The target was small ribosomal subunit protein bS6 from Candidatus Karelsulcia muelleri.

Target sequence: MKYETVLIITPVLSSEKIKLTTLEYINYLIINKANLMFEEHWGVKKLAYPIKKKKYGFYHIFYYSANPKLIYNLDFKLNRDEKIIRFLTVKIGNEAFSYYKSSKKDVF

Starting minibinder sequence: SHLLRNVALAYRTLADFLEEDPNSSAETLRIALQIAKNLKKALEDHEETPDEQTDEYRRRKKEVLRKYERLMEKLERKIAAQ

Folding the sequences together gives this model.
């Protein structure tokens, strides 16, 4: 099944630690047999309302296919990760996924 | 079938991480090294499917594993220089 996960990472980390946080989730997805299709880095954005007393967040988005059981484990991990001030995982249809795939070419 | 591509994609992110911040802390470098180790091992331990039993797949796998070895050596040297 195909998913989109939006991460909002706390802006109080250095850019180095923010990049490392995204690498940790890339590793987690790959080790747990997900197929990472592509990702987007939206950078720092002002939040519509404060989350955990933060007015800004660093946005990172993953597009991937995985077993639904992995989603429960990922959600559990994200909820416990203090670096993640918010996340949202949405199941995406094949039409939406085909659109994202065609606009993001993978040269591998 | 997807593992080789995903591990190769992750290599580029790891390599970019290493190139963009020459003053990374030892803690950060050790975490990046562990991630590289985990991904390299996952590819090494992967049982080849029938579709993957080709010279092309095996050549690409060797190339990716060699890139990970070089990356890990760079990370180890940076850690030691701390």
């Amino acid at each position: 099944m195909k998913y989109e996960t939006v991460l909002i990472i706390t802006p109080v980390l250095s850019s180095e630690k923010i990049k490392l946080t995204t690498l940790e989730y890339i590793n987690y997805l790959i080790i747990n047999k997900a197929n990472l299709m592509f990702e987007e880095h939206w950078g720092v954005k002002k939040l519509a309302y404060p989350i955990k007393k933060k007015k800004y967040g660093f946005y990172h988005i993953f597009y991937y296919s995985a077993n639904p059981k992995l989603i429960y484990n990922l959600d559990f991990k994200l909820n416990r990760d203090e670096k993640i001030i918010r996340f949202l995982t949405v199941k995406i249809g094949n039409e939406a996924f085909s659109y994202y795939k065609s606009s993001k070419k993978d040269v591998f | 079938s997807h593992l080789l591509r995903n591990v190769a994609l992750a290599y580029r992110t790891l390599a970019d991480f290493l190139e963009e911040d020459p003053n990374s802390s030892a803690e950060t470098l050790r975490i990046a090294l562990q991630i590289a180790k985990n991904l390299k091992k996952a590819l090494e331990d992967h049982e080849e499917t029938p579709d993957e039993q080709t010279d092309e797949y095996r050549r690409r796998k060797k190339e990716v594993l060699r890139k990970y070895e070089r990356l890990m050596e760079k990370l180890e040297r940076k850690i030691a220089a701390q």

All structures and effects on binding described here were computed, and none has been tested by experiment.

The mutation L9F, in the binder's first helix, was predicted to benefit binding relative to the starting design. The leucine had rested against target L36, whereas the phenylalanine reached target E39 and F108. The binder lost the hydrogen bonds from H2 and N6 to target N35 and the salt bridge from R5 to target D106, which suggested that the new aromatic packing outweighed these polar contacts. This variant became the reference, the best design so far and the basis for further mutations.

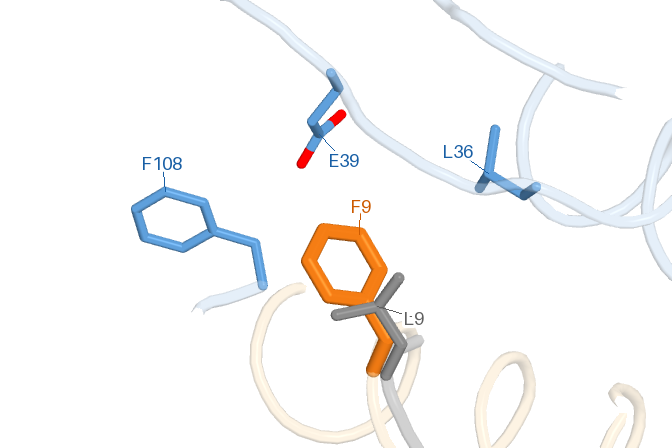
L9F beside target L36, E39 and F108, with the old side chain in gray, the new one in orange and target residues in blue. Throughout, dashed lines are the polar contacts of just the one model drawn; the text follows the consensus of the predictions, so the two can differ.

The N38H variant showed greatly reduced predicted binding. In the second helix, the asparagine had only grazed target N27 and I31, while the histidine packed against target I31. Binder H2 regained its hydrogen bond to target N35, but binder F17 lost contact with target K19 and L23. The larger ring may have unsettled packing further along the interface, and it was not kept.

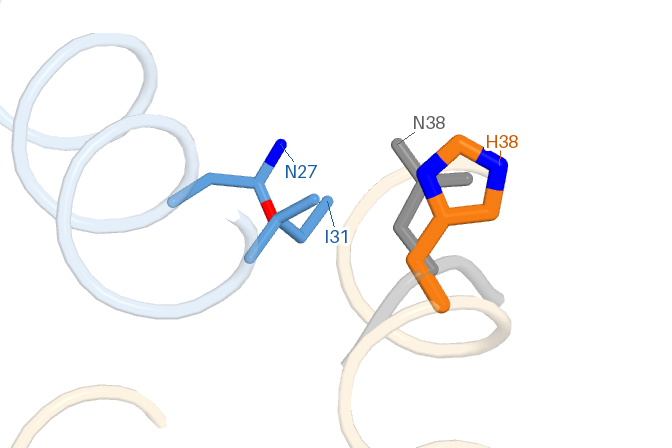
N38H with target N27 and I31.

The variant combining F9Y and F17H looked, in the models, like neither a better nor a worse binder than the reference. The tyrosine kept the contacts of F9, added target L36 and V107, and formed a hydrogen bond to target E39. Further along the first helix, F17 had covered target E16, K19, L20 and L23, of which the histidine retained only E16. A gain at one position may have offset a loss at the other, but the two were not separated. The reference stayed as it was.

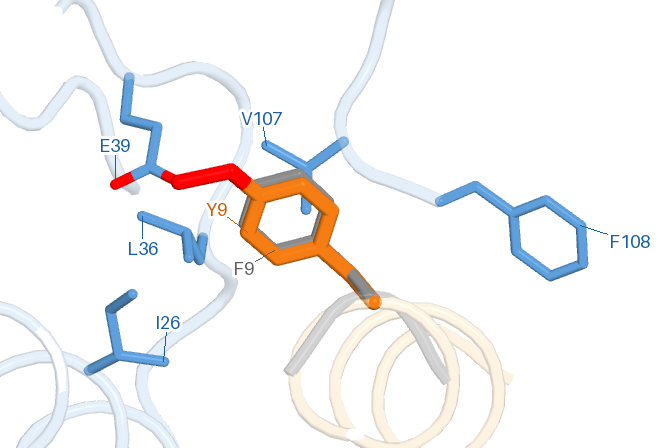
F9Y among target I26, L36, E39, V107 and F108.

Together, S24N and N38I were predicted to be strongly detrimental to binding. In the binder's loop, S24 had formed a hydrogen bond to target E16, which the asparagine scarcely reached. The isoleucine at position 38 settled against target I31, as the histidine had. New hydrogen bonds from binder H2 and N6 to target N35, and from binder S25 to target E16, did not compensate. Either mutation could have been responsible, although both variants replacing binder N38 had now been rejected.

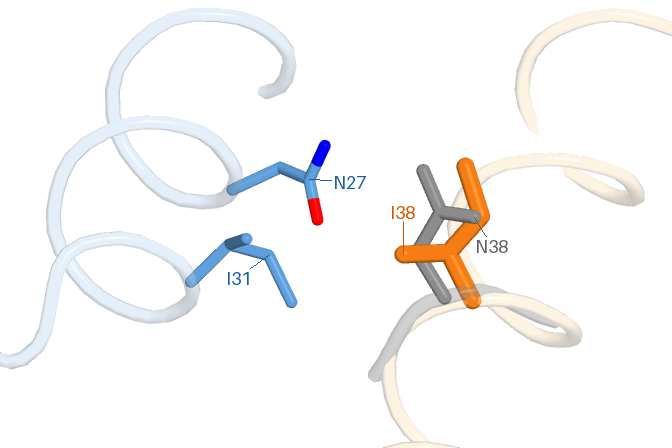
N38I next to target N27 and I31.

The F17I and T28I variant showed essentially unchanged computed binding and was not retained. At binder position 17, isoleucine preserved the contacts with target E16, K19 and L20 but no longer reached L23. At position 28, in the second helix, isoleucine lay against target E16 and L20 just as threonine had. Contacts also shifted around the start of the first helix. A smaller hydrophobic residue thus seemed able to do much of the work of F17, at least in this pairing.

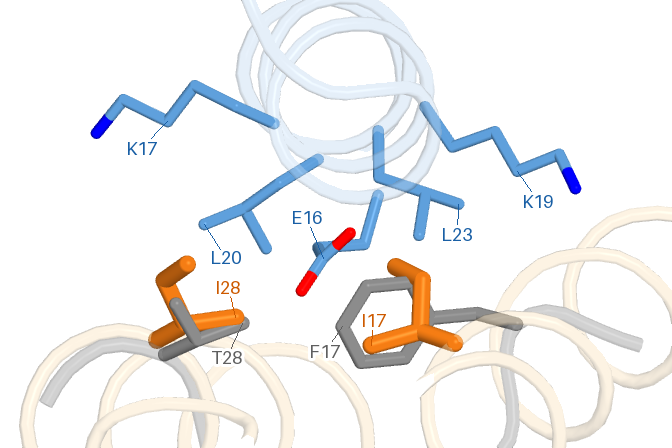
F17I and T28I with target E16, K17, K19, L20 and L23.

The H2Y variant was modeled as binding about as well as the reference, which was kept. Histidine and tyrosine, near the binder's amino terminus, both leaned on target N35, so the larger ring apparently found little additional surface to use.

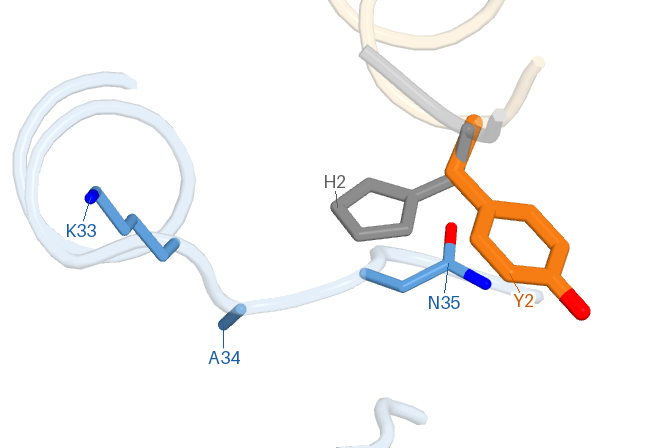
H2Y near target K33, A34 and N35.

The pair R5W and T28L was expected to be highly detrimental relative to the reference. Binder R5 had made hydrogen bonds to target N35 and the backbone of L36, and the tryptophan exchanged these for packing against target F38. The leucine at position 28 kept target L20 but touched K17 in place of E16. Despite some new contacts elsewhere, binder F9 lost target F108 and binder F17 lost target K19 and L23. Disturbance of these two aromatic residues was a plausible cause, though it could not be assigned to either mutation, and both were discarded.

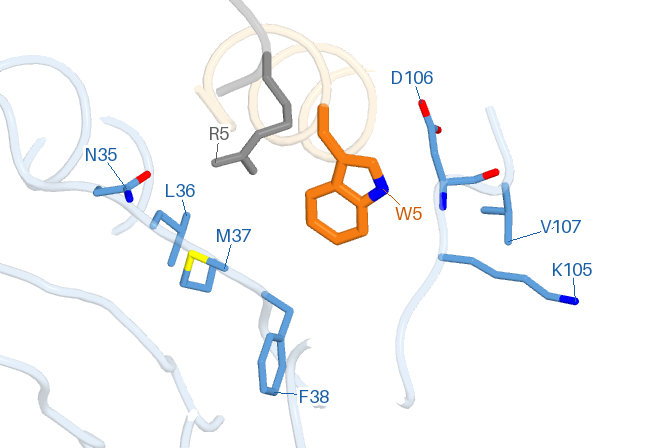
R5W with target N35, L36, M37, F38 and the segment from K105 to V107.

The H2M and I35L variant showed much weaker predicted binding and was also dropped. Methionine contacted target N35 as histidine had. In the second helix, leucine retained the isoleucine's partners, target L23, E24 and N27, and added a hydrogen bond from its backbone to N27. These contacts did not explain the loss.

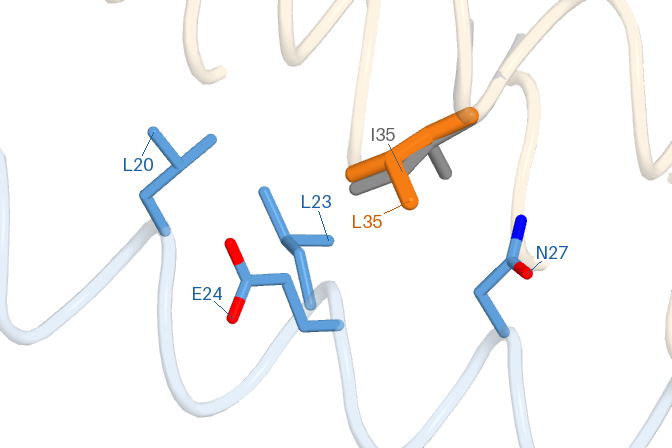
I35L against target L20, L23, E24 and N27.

The variant carrying F9Y and A32L looked like a better binder than the reference in the predictions. The tyrosine again formed a hydrogen bond to target E39 and touched L36 and V107, this time without F108. In the second helix, A32 had hardly reached target L20, whereas the longer leucine packed against it. Binder D21 also gained a salt bridge to target K19 and no longer lay near the like charge of target E16, although binder F17 lost target L23. Added hydrophobic packing and better polar pairing may both have contributed, as neither mutation was examined alone. Both were carried into the new reference.

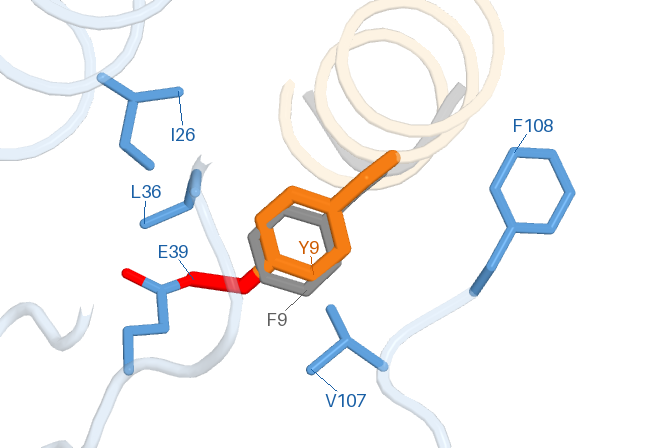
F9Y with target I26, L36, E39, V107 and F108.

The combination of R5L and L39Y was predicted to be severely detrimental to binding. In the reference, binder R5 had formed a hydrogen bond to target N35 and touched F108, while binder L39, in the second helix, lay against target I30 and I31. The variant could not be placed reliably on the target, so no new contacts could be interpreted. Tyrosine may have been too bulky for the leucine's site, but this remained conjecture, and neither mutation was kept.

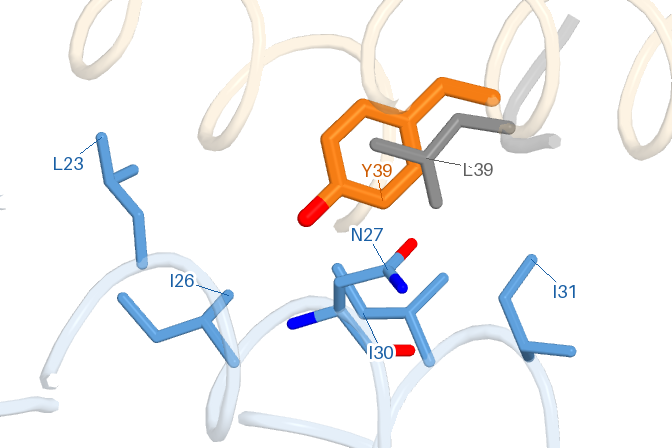
L39Y with target L23, I26, N27, I30 and I31.

The A8V variant showed no appreciable change in modeled binding and was not adopted. The alanine, in the first helix, had touched target F108, while the valine had no consistent partner. That small contact therefore appeared to contribute little.

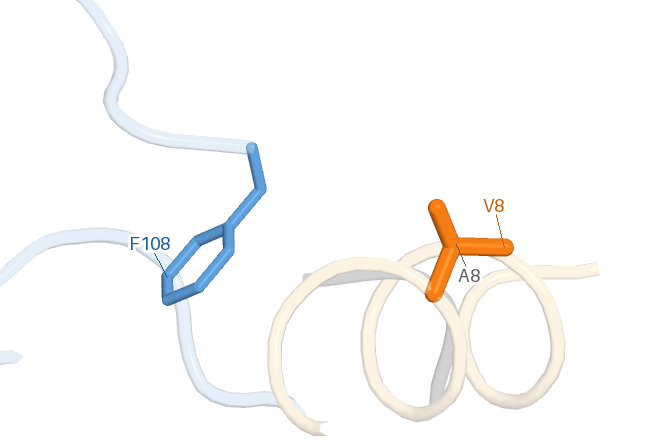
A8V and target F108.

The N6F and A8M variant looked like a far worse binder than the reference when modeled. Binder N6 had fitted against target I30 and L36 and formed a hydrogen bond to the L36 backbone. Phenylalanine, whose side chain cannot make that bond, lay against target I26, L36 and E39, and the methionine found no stable contact. The binder shifted on the target, separating its H2, Y9 and F17 from target N35, L36 and L20, respectively. Because A8V had been tolerated, N6F was the more likely cause, though an effect of the longer methionine was not excluded. The pair was rejected.

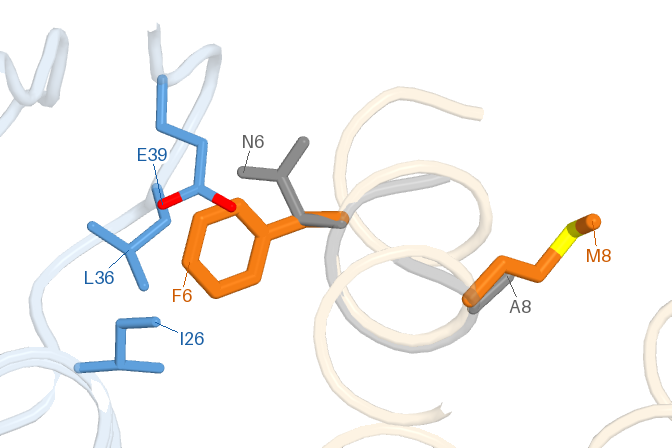
N6F and A8M with target I26, L36 and E39, with the old binder superimposed on the new pose.

A8G was predicted to be neutral for binding, leaving the reference in place. Removing the methyl group eliminated the contact with target F108, and binder Y9 lost its contact with target L36. As with valine, the result implied that the interface did not depend on packing from position 8.

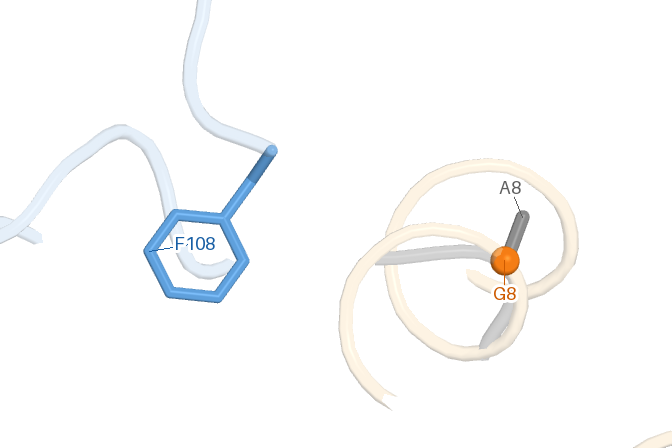
A8G and target F108.

The T13R and D21F variant showed improved predicted binding. In the first helix, T13 had touched only target L23. The arginine kept that contact, extended to target I26, and made a hydrogen bond to T22 and a salt bridge with E39, a site suited to a long aliphatic stem with a positive tip. In the loop, phenylalanine gave up the aspartate's salt bridge to target K19 and lay across target S15, E16 and K19. Binder F17 also recovered target L23, and binder N6 its hydrogen bond to target N35. The broader contact probably explained the gain, although the share of each mutation was unknown. This variant became the reference.

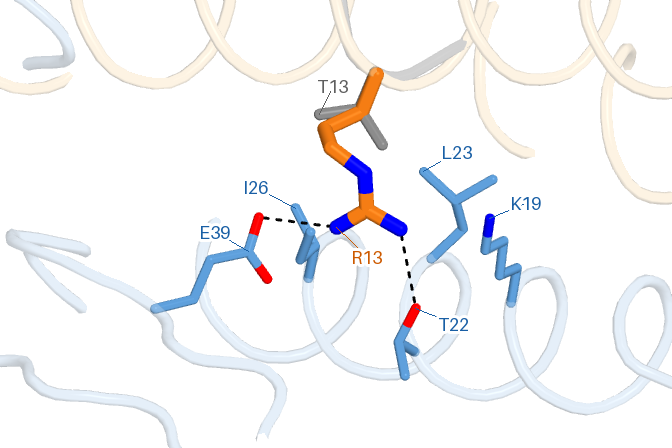
T13R among target K19, T22, L23, I26 and E39.

The H2M and F21Y variant appeared to bind neither better nor worse than the reference in the calculations, and was set aside. Methionine again preserved the contact with target N35. The tyrosine remained against target E16 and K19 and formed a hydrogen bond to S15, with no evident net benefit. The tolerance of H2M here suggested, without proving it, that I35L had caused the earlier loss when the two were paired.

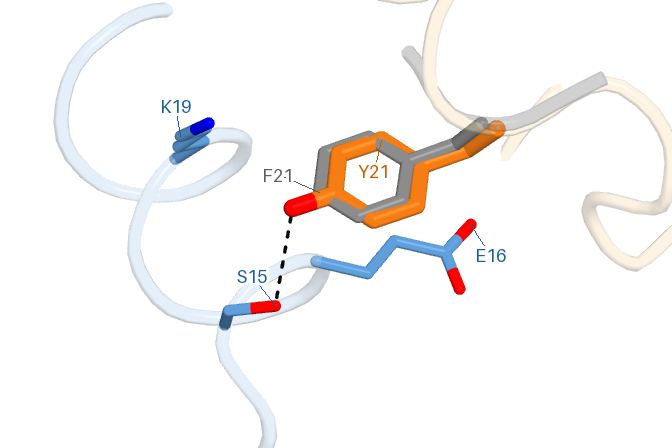
F21Y beside target S15, E16 and K19.

R5Q together with I31F was expected to be neutral relative to the reference. Binder R5 by now only brushed target N35 and F108, and the glutamine packed against F108. At position 31 of the binder's second helix, phenylalanine met the same target residues as isoleucine, L20 and E24, while binder I35 lost target E24. The larger ring seemed to redistribute packing more than extend it, and the pair was not carried forward.

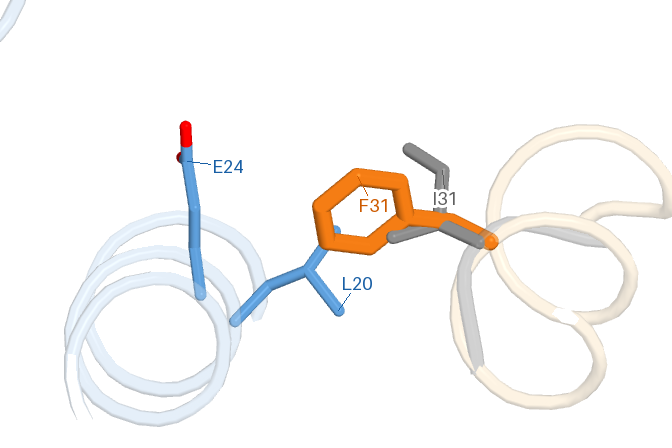
Binder mutation I31F with target L20 and E24.

The R5I variant showed about the same computed binding as the reference and did not replace it. Isoleucine exchanged the arginine's marginal contacts for packing against target F108. Together with the glutamine variant, this indicated that position 5 needed no positive charge in this background.

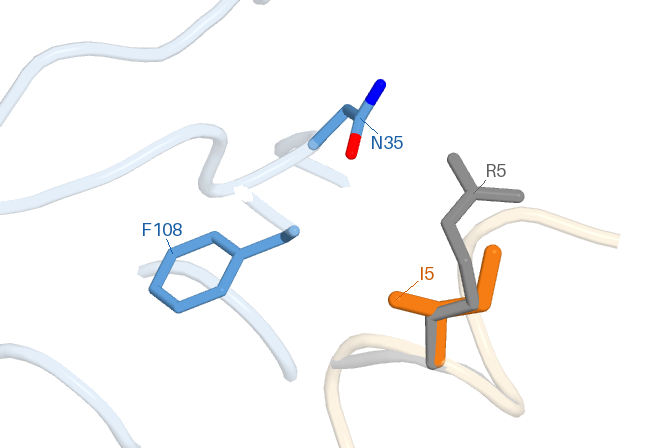
R5I near target N35 and F108.

The E27W variant looked equivalent to the reference in predicted binding and was not kept. Binder E27, early in the second helix, had no persistent contact with the target, and even tryptophan only skimmed target K17. The position probably lay too far toward the edge of the interface for a large ring to become buried.

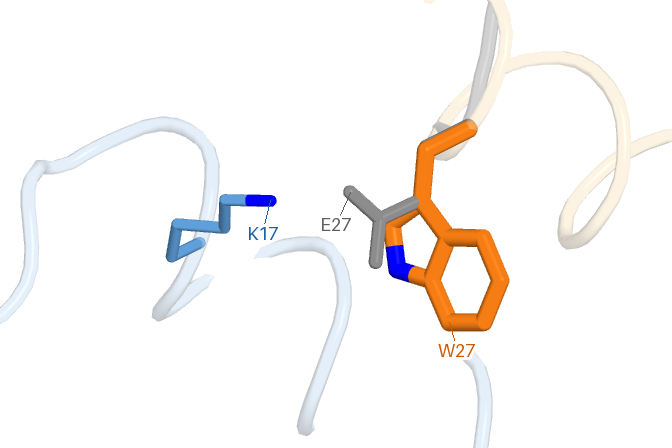
E27W and target K17.

The combination of R12W and F17H was predicted to be neutral for binding, and the reference was retained. In the first helix, R12 had made only glancing contact with target V107, and the tryptophan had no stable partner. The histidine lost the phenylalanine's contact with target K19 but kept E16, L20 and L23, and added a hydrogen bond to E16. Here the smaller polar ring appeared able to cover most of the same surface.

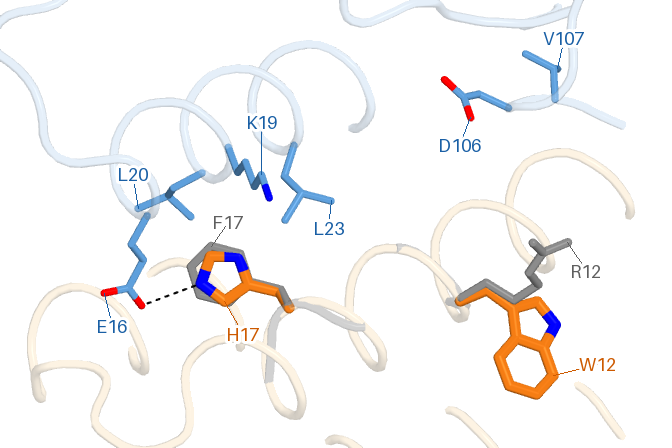
F17H and R12W with target E16, K19, L20, L23, D106 and V107.

The best design overall was the T13R and D21F variant, which differed from the start by L9Y, T13R, D21F and A32L. It was predicted to bind far better than the starting design, and its interface was modeled with confidence.

Final minibinder sequence: SHLLRNVAYAYRRLADFLEEFPNSSAETLRILLQIAKNLKKALEDHEETPDEQTDEYRRRKKEVLRKYERLMEKLERKIAAQ

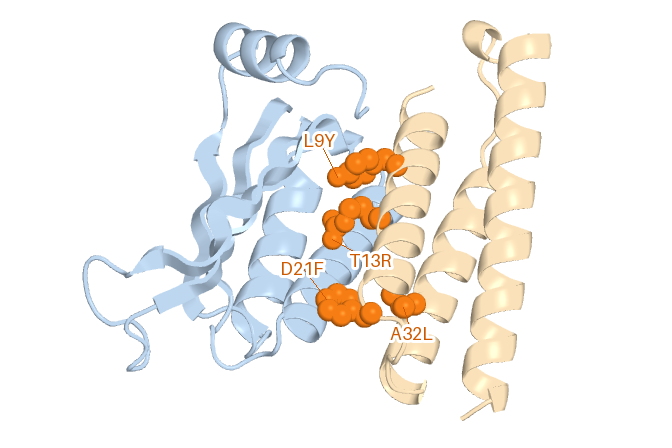
The final complex, with the target in pale blue, the binder in pale orange and the side chains that differ from the start as orange spheres.

Taken together, the predictions favored a binder that covered the hydrophobic face of the target helix, formed by L20, L23, I26, I30 and I31, while pairing with the polar groups around it. On the binder's first helix, they favored an aromatic residue at position 9, facing target E39 and the terminal V107 and F108. The best design also placed arginine at position 13 within reach of target T22 and E39, an aromatic ring at loop position 21 over target E16 and K19, and leucine at position 32 against target L20, although each of these three was supported only as part of a pair. Binder position 17 made broad contact as phenylalanine, but accepted isoleucine or histidine in the combinations examined.

The predictions also favored keeping binder N6, with its hydrogen bond to the backbone of target L36, the small polar S24 and N38, and the aliphatic I35 and L39. The clearest mutation to avoid was N38H, which was strongly unfavorable on its own. The other large losses came from pairs, which placed bulky rings at binder positions 5, 6 or 39, changed the branching at position 35, or replaced S24 and N38 together. The single mutations at binder positions 2, 5, 8 and 27 made little difference, so added size or hydrophobicity at the margins was not in itself enough to improve predicted binding.